The target is an LpdD-like chaperone-like domain-containing protein from Eubacteriales.

Target sequence: MSAHDTNIVLTQTTGRITVTLRAVFMGPDLCVLITGGEAPHLGAISCTSPEHPVETVRFVSHKEYHVTEMFAEHLRAVFGGNVAVLCGIHVDNITKEEIDETLALCRGLLSSLCARLKEETR

Starting minibinder: NENFDYRAMQRVMRAVAEEILASDLSRDEALDILAEAMREYFDENGEDEESDEQLRSDARFDLDIVYEWKAYYRYYGGDDDDAASLQ

Co-folded model of the target and the binder:
């Protein structure tokens, strides 16, 4: 099996918040699961492909769509298959600074994922 | 770049976005200014091979957070009404 059949797991921590990214290949397509914090559960799903702009399902009162849309927009540019991005991040009493740190951490995970995808597809 | 400091970039972009919000610019005008600032930042601090469209999408992310940061904080953090919204 080629290297692109190997799932990608990336984990990063900022303060008390840990975010784990799991990218699972489904043949030519990709599913990215992003979970973080304490007892996370699903807040948003974004889907896209080269021919379809990003579409998002937002569960009520959840703001993870900022993360899923950012991932989907960037992955659409570098990945040739269908992409789904799911995100659930939960931290009780999260501060504004902790939110910002978590978002910056997610940007770093996205950059690492995109770099891994470029290397593994060629 | 794996060594690119996204925390530093985000802080700079957020500061620019907050200055823009103190003006009477439309959201589209604000986005154009922030996207240009982001291009300049990437040029000065790291490699950026992103298209103008991708860069504008990145700038929109920062601008949306700043425009809605009070509501975002309530939805993602310690606001009692919205603490569960990220669950």
């Amino acid at each position: 099996m080629s290297a692109h059949d190997t799932n990608i797991v990336l984990t990063q921590t900022t303060g008390r918040i840990t975010v784990t990214l799991r990218a699972v290949f489904m043949g030519p397509d990709l599913c990215v699961l992003i979970t973080g914090g304490e007892a996370p559960h699903l807040g948003a799903i974004s889907c896209t492909s080269p021919e379809h702009p990003v579409e998002t399902v937002r569960f009520v009162s959840h703001k993870e769509y900022h993360v899923t849309e950012m991932f989907a927009e960037h992955l659409r540019a570098v990945f040739g298959g269908n992409v789904a991005v799911l995100c659930g991040i939960h931290v009780d009493n999260i501060t504004k600074e902790e939110i910002d740190e978590t978002l910056a951490l997610c940007r770093g995970l996205l950059s690492s994922l995109c770099a891994r995808l470029k290397e593994e597809t060629r | 770049n794996e060594n690119f400091d996204y925390r530093a970039m985000q802080r700079v972009m957020r500061a620019v976005a907050e200055e823009i919000l103190a003006s009477d610019l439309s959201r589209d005008e604000a986005l154009d200014i922030l996207a240009e600032a982001m291009r300049e930042y990437f040029d000065e601090n790291g490699e950026d091979e992103e298209s103008d469209e991708q860069l504008r999408s990145d700038a929109r992310f920062d601008l949306d957070i700043v425009y809605e940061w009070k509501a975002y904080y309530r939805y993602y953090g310690g606001d009692d009404d919205d603490a569960a919204s990220l669950q």

Every structure and outcome here is a computer prediction, not a measurement.

The binder's Met9 rests on target Arg107, its Gln54 on target Ala77, and its Leu86 grazes target Ser61. Would threonine in place of Met9, glutamate in place of Gln54 and lysine in place of Leu86 hurt binding? Yes, it is predicted to hurt badly. No reliable pose emerges, and the starting design remains the running best. Losing greasy surface may matter, but no single substitution can be blamed.

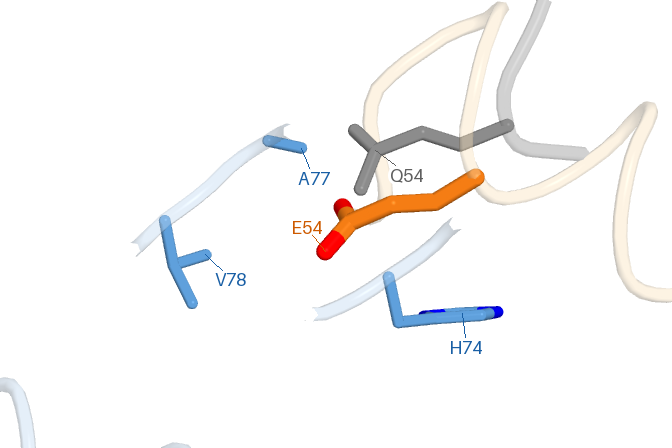
Glutamate in place of Gln54 near target His74, Ala77 and Val78, with the old side chain gray, the new orange and the target blue. In every panel, a dashed line is a polar contact in that particular model; only those that persist from model to model count as bonds in the text.

Binder Arg14 forms a salt bridge with target Asp100, Met38 brushes target Arg107, and Ser85 has no lasting contact. Does binding improve or worsen with glutamine in place of Arg14, aspartate in place of Met38 and histidine in place of Ser85? It worsens sharply in the prediction, leaving the binder's placement uncertain. Met38 hardly meets the target, so a charge there might instead disturb the binder's own helices.

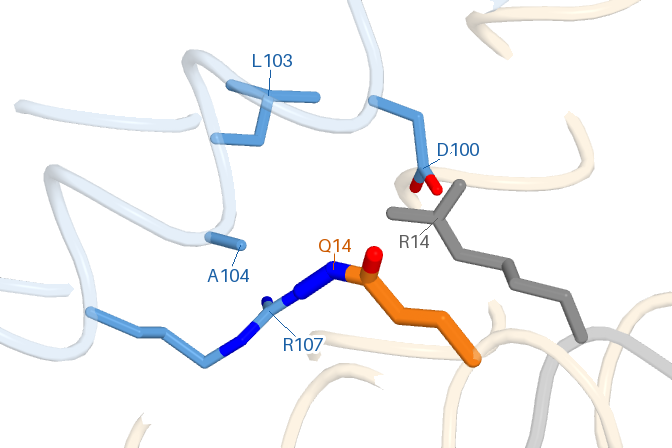
Glutamine in place of Arg14, with target Asp100, Leu103, Ala104 and Arg107.

Binder Gln10 hydrogen-bonds to target Arg107 and the backbone of Asp100 and Ala104. Ser57 skims target Glu73, and Ala84 is free. Is binding enhanced by arginine in place of Gln10, isoleucine in place of Ser57 and phenylalanine in place of Ala84? Yes, predicted binding is enhanced, and this becomes the running best. In a shifted pose, Arg10 pairs with target Asp100, Ile57 lies against target Glu73 and His74, and Phe84 covers target His66, Ile99 and Leu103. Complementary charge and added nonpolar burial could both contribute.

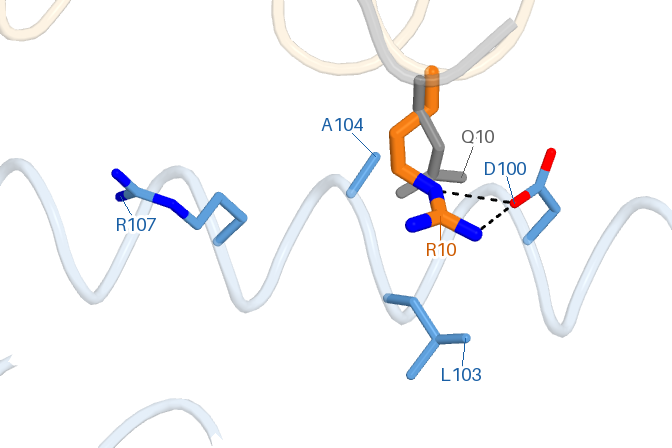
Arginine in place of Gln10, with target Asp100, Leu103, Ala104 and Arg107.

Binder Phe61 sits against target His66, Met70 and Leu103, while Glu2 and Asp82 only graze target Ser112 and Lys63, respectively. Would proline in place of Glu2, histidine in place of Phe61 and serine in place of Asp82 hurt? Yes, the predicted loss is large, with no dependable pose. A more polar ring may suit this spot poorly in this design, though the substitutions cannot be separated.

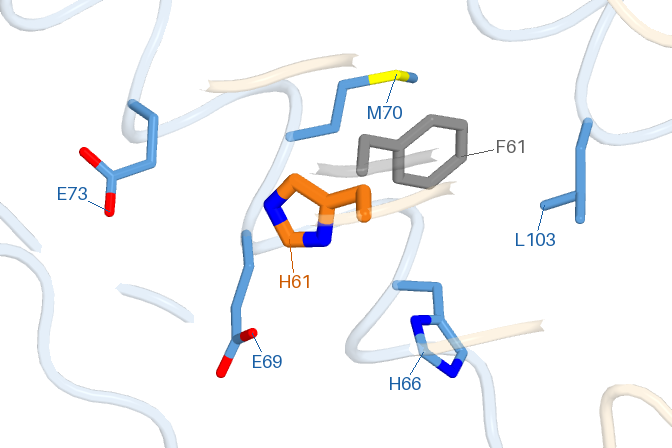
Histidine in place of Phe61, with target His66, Glu69, Met70, Glu73 and Leu103.

Binder Arg14 still pairs with target Asp100, Ala71 is free, and Leu86 now touches target Ile89, Thr102 and Leu103. What happens with histidine in place of Arg14, glutamate in place of Ala71 and phenylalanine in place of Leu86? Modelled binding improves, giving a new running best. Phe86 keeps those partners, adds target Glu64, Val67, Ile94 and Ile99, and makes a backbone hydrogen bond to target His62. His14 barely reaches the target and Glu71 stays clear, so better filling of a hydrophobic pocket is the likeliest explanation.

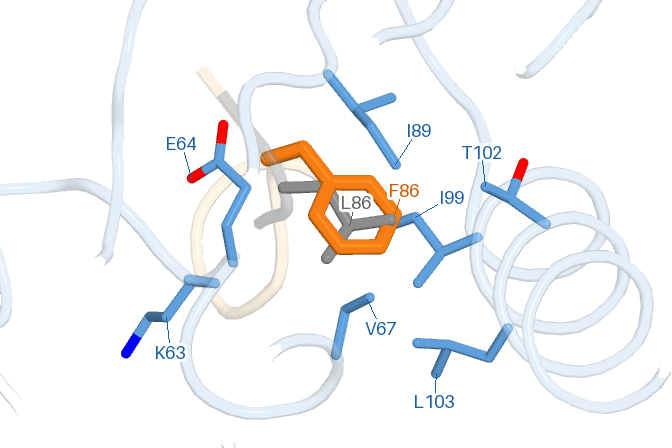
Phenylalanine in place of Leu86, with target Val67, Ile89, Ile99, Thr102 and Leu103.

Binder Tyr6 lies over target Arg107 and Gly108 and hydrogen-bonds to Ser111. Asp58 engages target His74 and Arg107, and Glu68 engages target Lys63, Tyr65 and His66. Is binding enhanced by aspartate in place of Tyr6, threonine in place of Asp58 and phenylalanine in place of Glu68? No, it is predicted to be greatly diminished, and no convincing pose forms. Removing a ring and well-paired acids together probably costs too much.

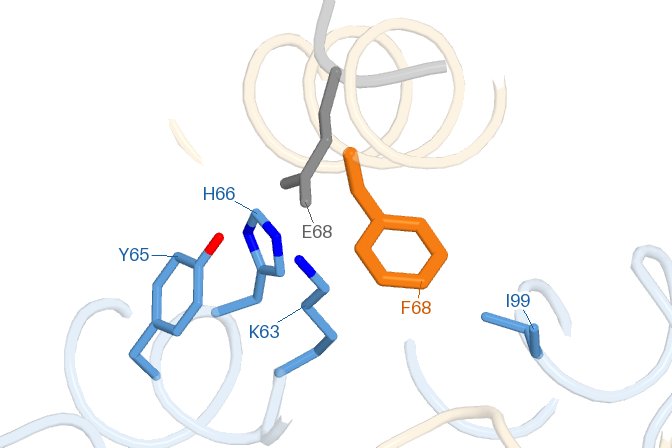
Phenylalanine in place of Glu68, with target Lys63, Tyr65, His66 and Ile99.

Binder His14 and Glu53 lightly touch target Asp100 and Ala77, respectively, while Glu68 has a salt bridge to target Lys63. Would tyrosine in place of His14, isoleucine in place of Glu53 and histidine in place of Glu68 hurt? Yes, severely, by prediction. Tyr14 leans on target Asp100, but His68 loses the salt bridge and the hydrogen bonds to target Tyr65 and His66. Both replacements of Glu68 accompany losses, suggesting that its carboxylate matters.

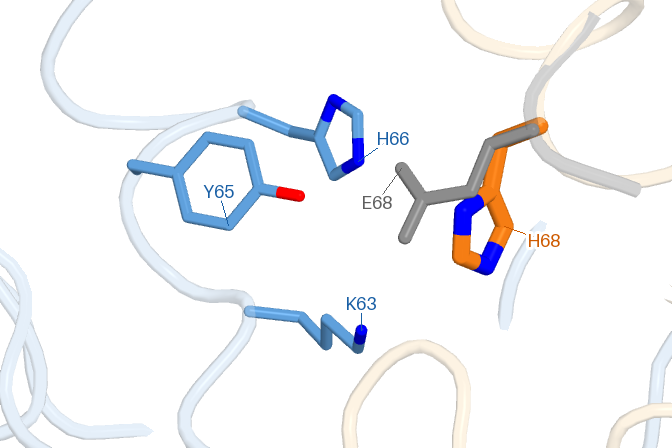
Histidine in place of Glu68, with target Lys63, Tyr65 and His66.

With binder Tyr6 on target Arg107, Gly108 and Ser111, and Glu53 at the edge of target Ala77, do lysine in place of Tyr6 and phenylalanine in place of Glu53 improve or worsen binding? They worsen it greatly in the model, which finds no trustworthy pose. Lysine would trade a flat ring for a positive charge beside target Arg107, a plausible liability.

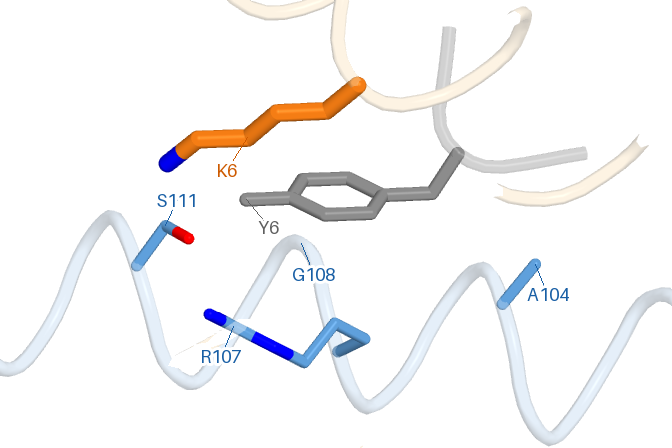
Lysine in place of Tyr6, overlaid on the earlier pose, with target Ala104, Arg107, Gly108 and Ser111.

Binder Arg10 rests on target Leu103 and Ala104, Phe61 on target Glu69, Met70 and Glu73, and Phe84 on target His66, Ile99 and Leu103. Is binding enhanced by aspartate in place of Arg10, glutamine in place of Phe61 and leucine in place of Phe84? No, computed binding falls steeply and the pose becomes uncertain. Each replacement is smaller, and Asp10 could also repel target Asp100.

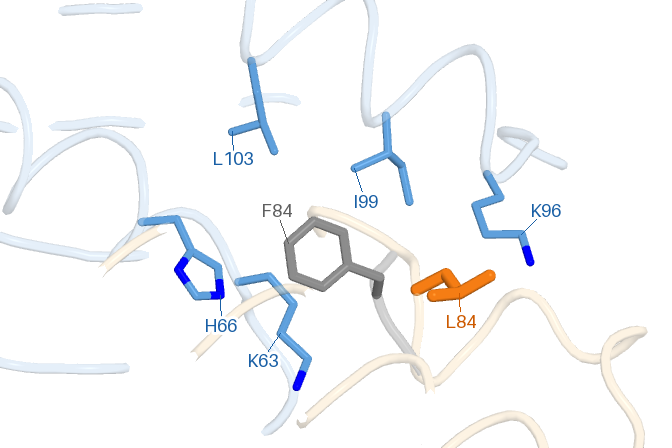
Leucine in place of Phe84, with target Lys63, His66, Ile99 and Leu103.

Binder Arg7 contacts target Glu101 and Ala104, Ile57 contacts target Glu73 and His74, and Ser85 skirts target Lys63 and Ile99. Would glutamate in place of Arg7, phenylalanine in place of Ile57 and alanine in place of Ser85 hurt? Yes, a large loss is expected, with no settled pose. An acid facing target Glu101 is one suspect, and crowding by Phe57 another.

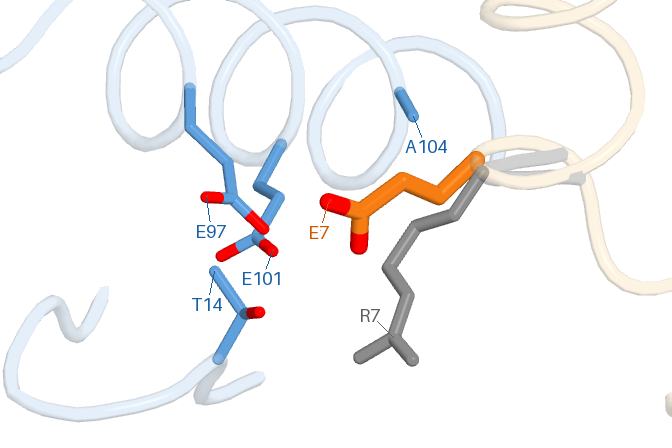
Glutamate in place of Arg7, overlaid on the earlier pose, with target Thr14, Glu97, Glu101 and Ala104.

Binder Glu53 grazes target Ala77, Arg60 pairs with target Glu73, and Phe61 covers target Glu69, Met70 and Glu73. Which way does binding go with arginine in place of Glu53, histidine in place of Arg60 and leucine in place of Phe61? It is predicted to worsen greatly, without a credible pose. Histidine, shorter and mostly neutral, probably cannot sustain the salt bridge, and leucine lacks a flat face.

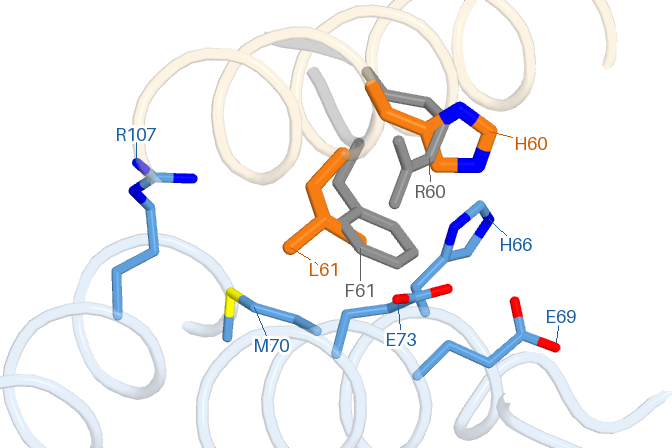
Leucine in place of Phe61 and histidine in place of Arg60, with target Glu69, Met70 and Glu73.

Binder Tyr6 still covers target Arg107 and Gly108, and Glu53 still borders target Ala77. Is binding enhanced by arginine in place of Tyr6 and aspartate in place of Glu53? No, predicted binding is diminished. Arg6 keeps the hydrogen bond to target Ser111 but leaves Gly108 and brings like charge near Arg107, while Asp53 loses touch. Charged replacements of either sign have fared poorly, so the neutral ring seems preferable, although it never changes alone.

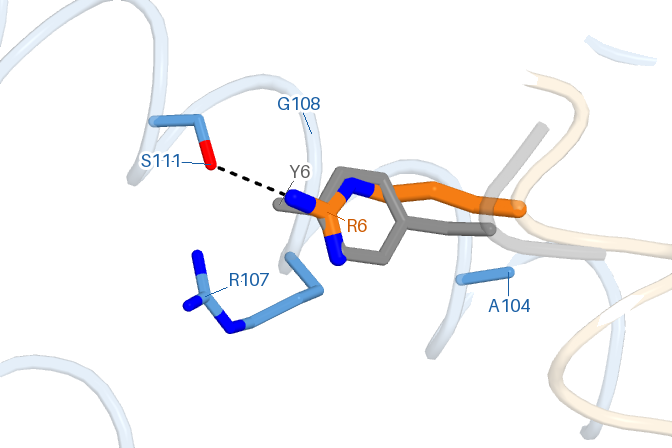
Arginine in place of Tyr6, with target Ala104, Arg107, Gly108 and Ser111.

Binder Glu2 brushes target Ser112, and Ser85 skims target Ser61, Lys63, Ile94 and Ile99. Would proline in place of Glu2 and leucine in place of Ser85 hurt? No, it should help, by prediction, and this becomes the running best. Pro2 makes no steady contact, but Leu85 settles on target Lys63, Ile99 and Leu103, partly taking over from binder Phe84. Binder Phe86 gains a backbone hydrogen bond with target Val91. Leucine probably seats the tail better on this greasy patch.

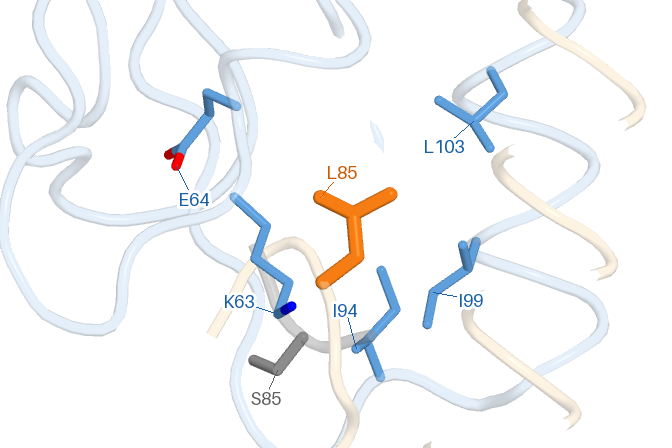
Leucine in place of Ser85, with target Lys63, Ile94, Ile99 and Leu103.

Binder Gln54 touches target His74, Asp64 grazes target His66, and Ile65 rests on target His66 and Leu103. Do phenylalanine in place of Gln54, arginine in place of Asp64 and leucine in place of Ile65 improve or worsen binding? They improve it in the prediction and are carried forward. Phe54 spreads across target His74, Val78 and Cys114. Arg64 lies on target Tyr65 and pairs with Glu69, despite the target's nearby Arg58, while Leu65 keeps the old contacts. Added burial and the new salt bridge may share the credit.

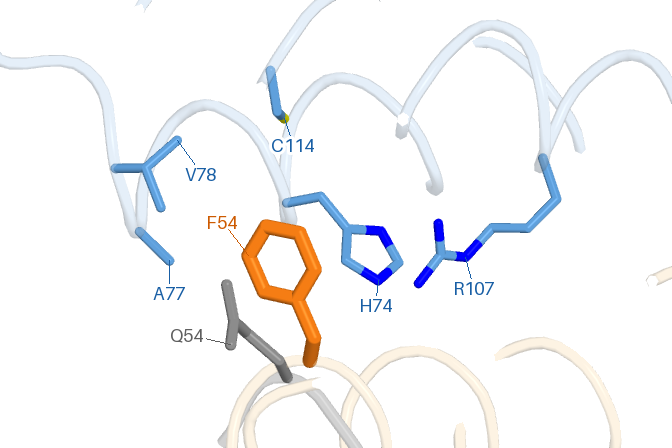
Phenylalanine in place of Gln54, with target His74, Val78 and Cys114.

Binder Tyr73 leans on target Lys96, while Ala8 and Asp81 have no steady partners. Is binding enhanced by proline in place of Ala8, glutamine in place of Tyr73 and alanine in place of Asp81? No, predicted binding is essentially unaltered, and the running best stands. None of the new residues holds a contact, suggesting that Tyr73 adds little.

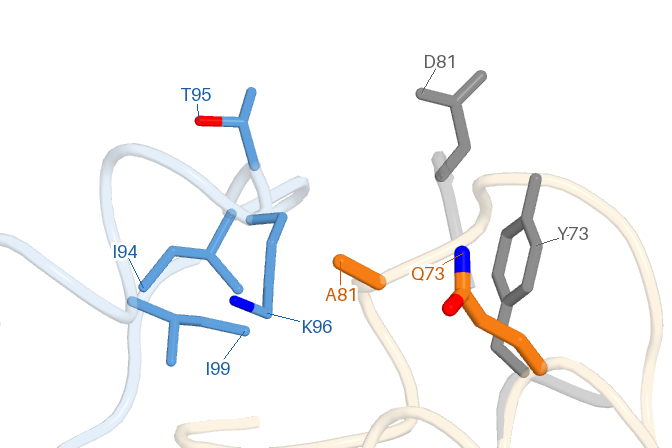
Glutamine in place of Tyr73 and alanine in place of Asp81, with target Ile94, Thr95, Lys96 and Ile99.

Binder Ala8 and Glu49 stay off the target, and Phe61 lies on target Glu69, Met70 and Glu73. Would proline in place of Ala8, proline in place of Glu49 and histidine in place of Phe61 hurt? No, they are predicted to help, and all are kept. His61 stays against target Glu69 and Met70 and hydrogen-bonds to Glu73. Histidine accompanied a large loss earlier, when this position faced target Leu103, so the more acidic surroundings may suit it better. The prolines make no contacts, leaving their role unexplained.

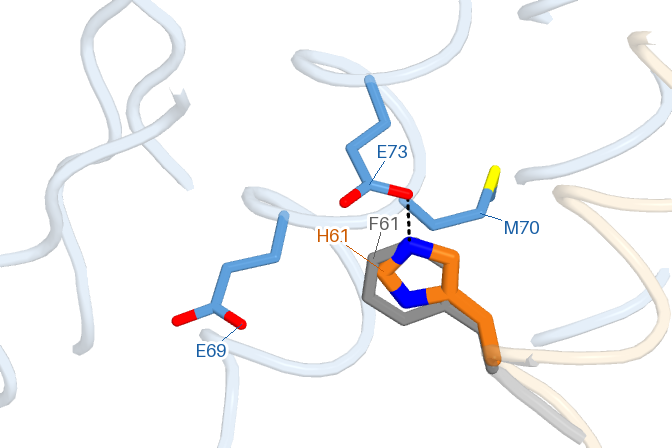
Histidine in place of Phe61, with target Glu69, Met70 and Glu73.

This design is the overall best, with a confidently modelled interface and far better predicted binding than the start: NPNFDYRPMRRVMHAVAEEILASDLSRDEALDILAEAMREYFDENGEDPESDEFLRIDARHDLRLVYEWKEYYRYYGGDDDDAFLFQ

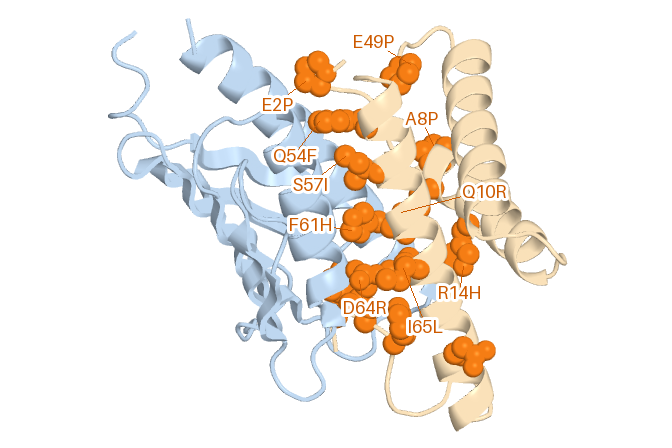
The final complex, with the target pale blue, the binder pale orange and the changed side chains as orange spheres.

The predictions favor large hydrophobic side chains at both ends of the site. Binder Phe86 fills the pocket around target Val67, Ile89, Ile94, Ile99 and Leu103, supported by Phe84 and Leu85, while binder Phe54 and Ile57 flank target His74. They also favor a neutral aromatic at binder position 6 and a ring at 61, polar if it faces target Glu73.

Charges appear best matched locally: binder arginines at 7, 10, 60 and 64 near target Glu101, Asp100, Glu73 and Glu69, respectively, and binder acids at 50 and 58 for target Arg107 and at 68 for target Tyr65 and His66. Since substitutions always come in groups, these preferences are inferences, but the predictions argue against charging position 6, reversing the charge at 7 or 10, and removing Arg60 or Glu68.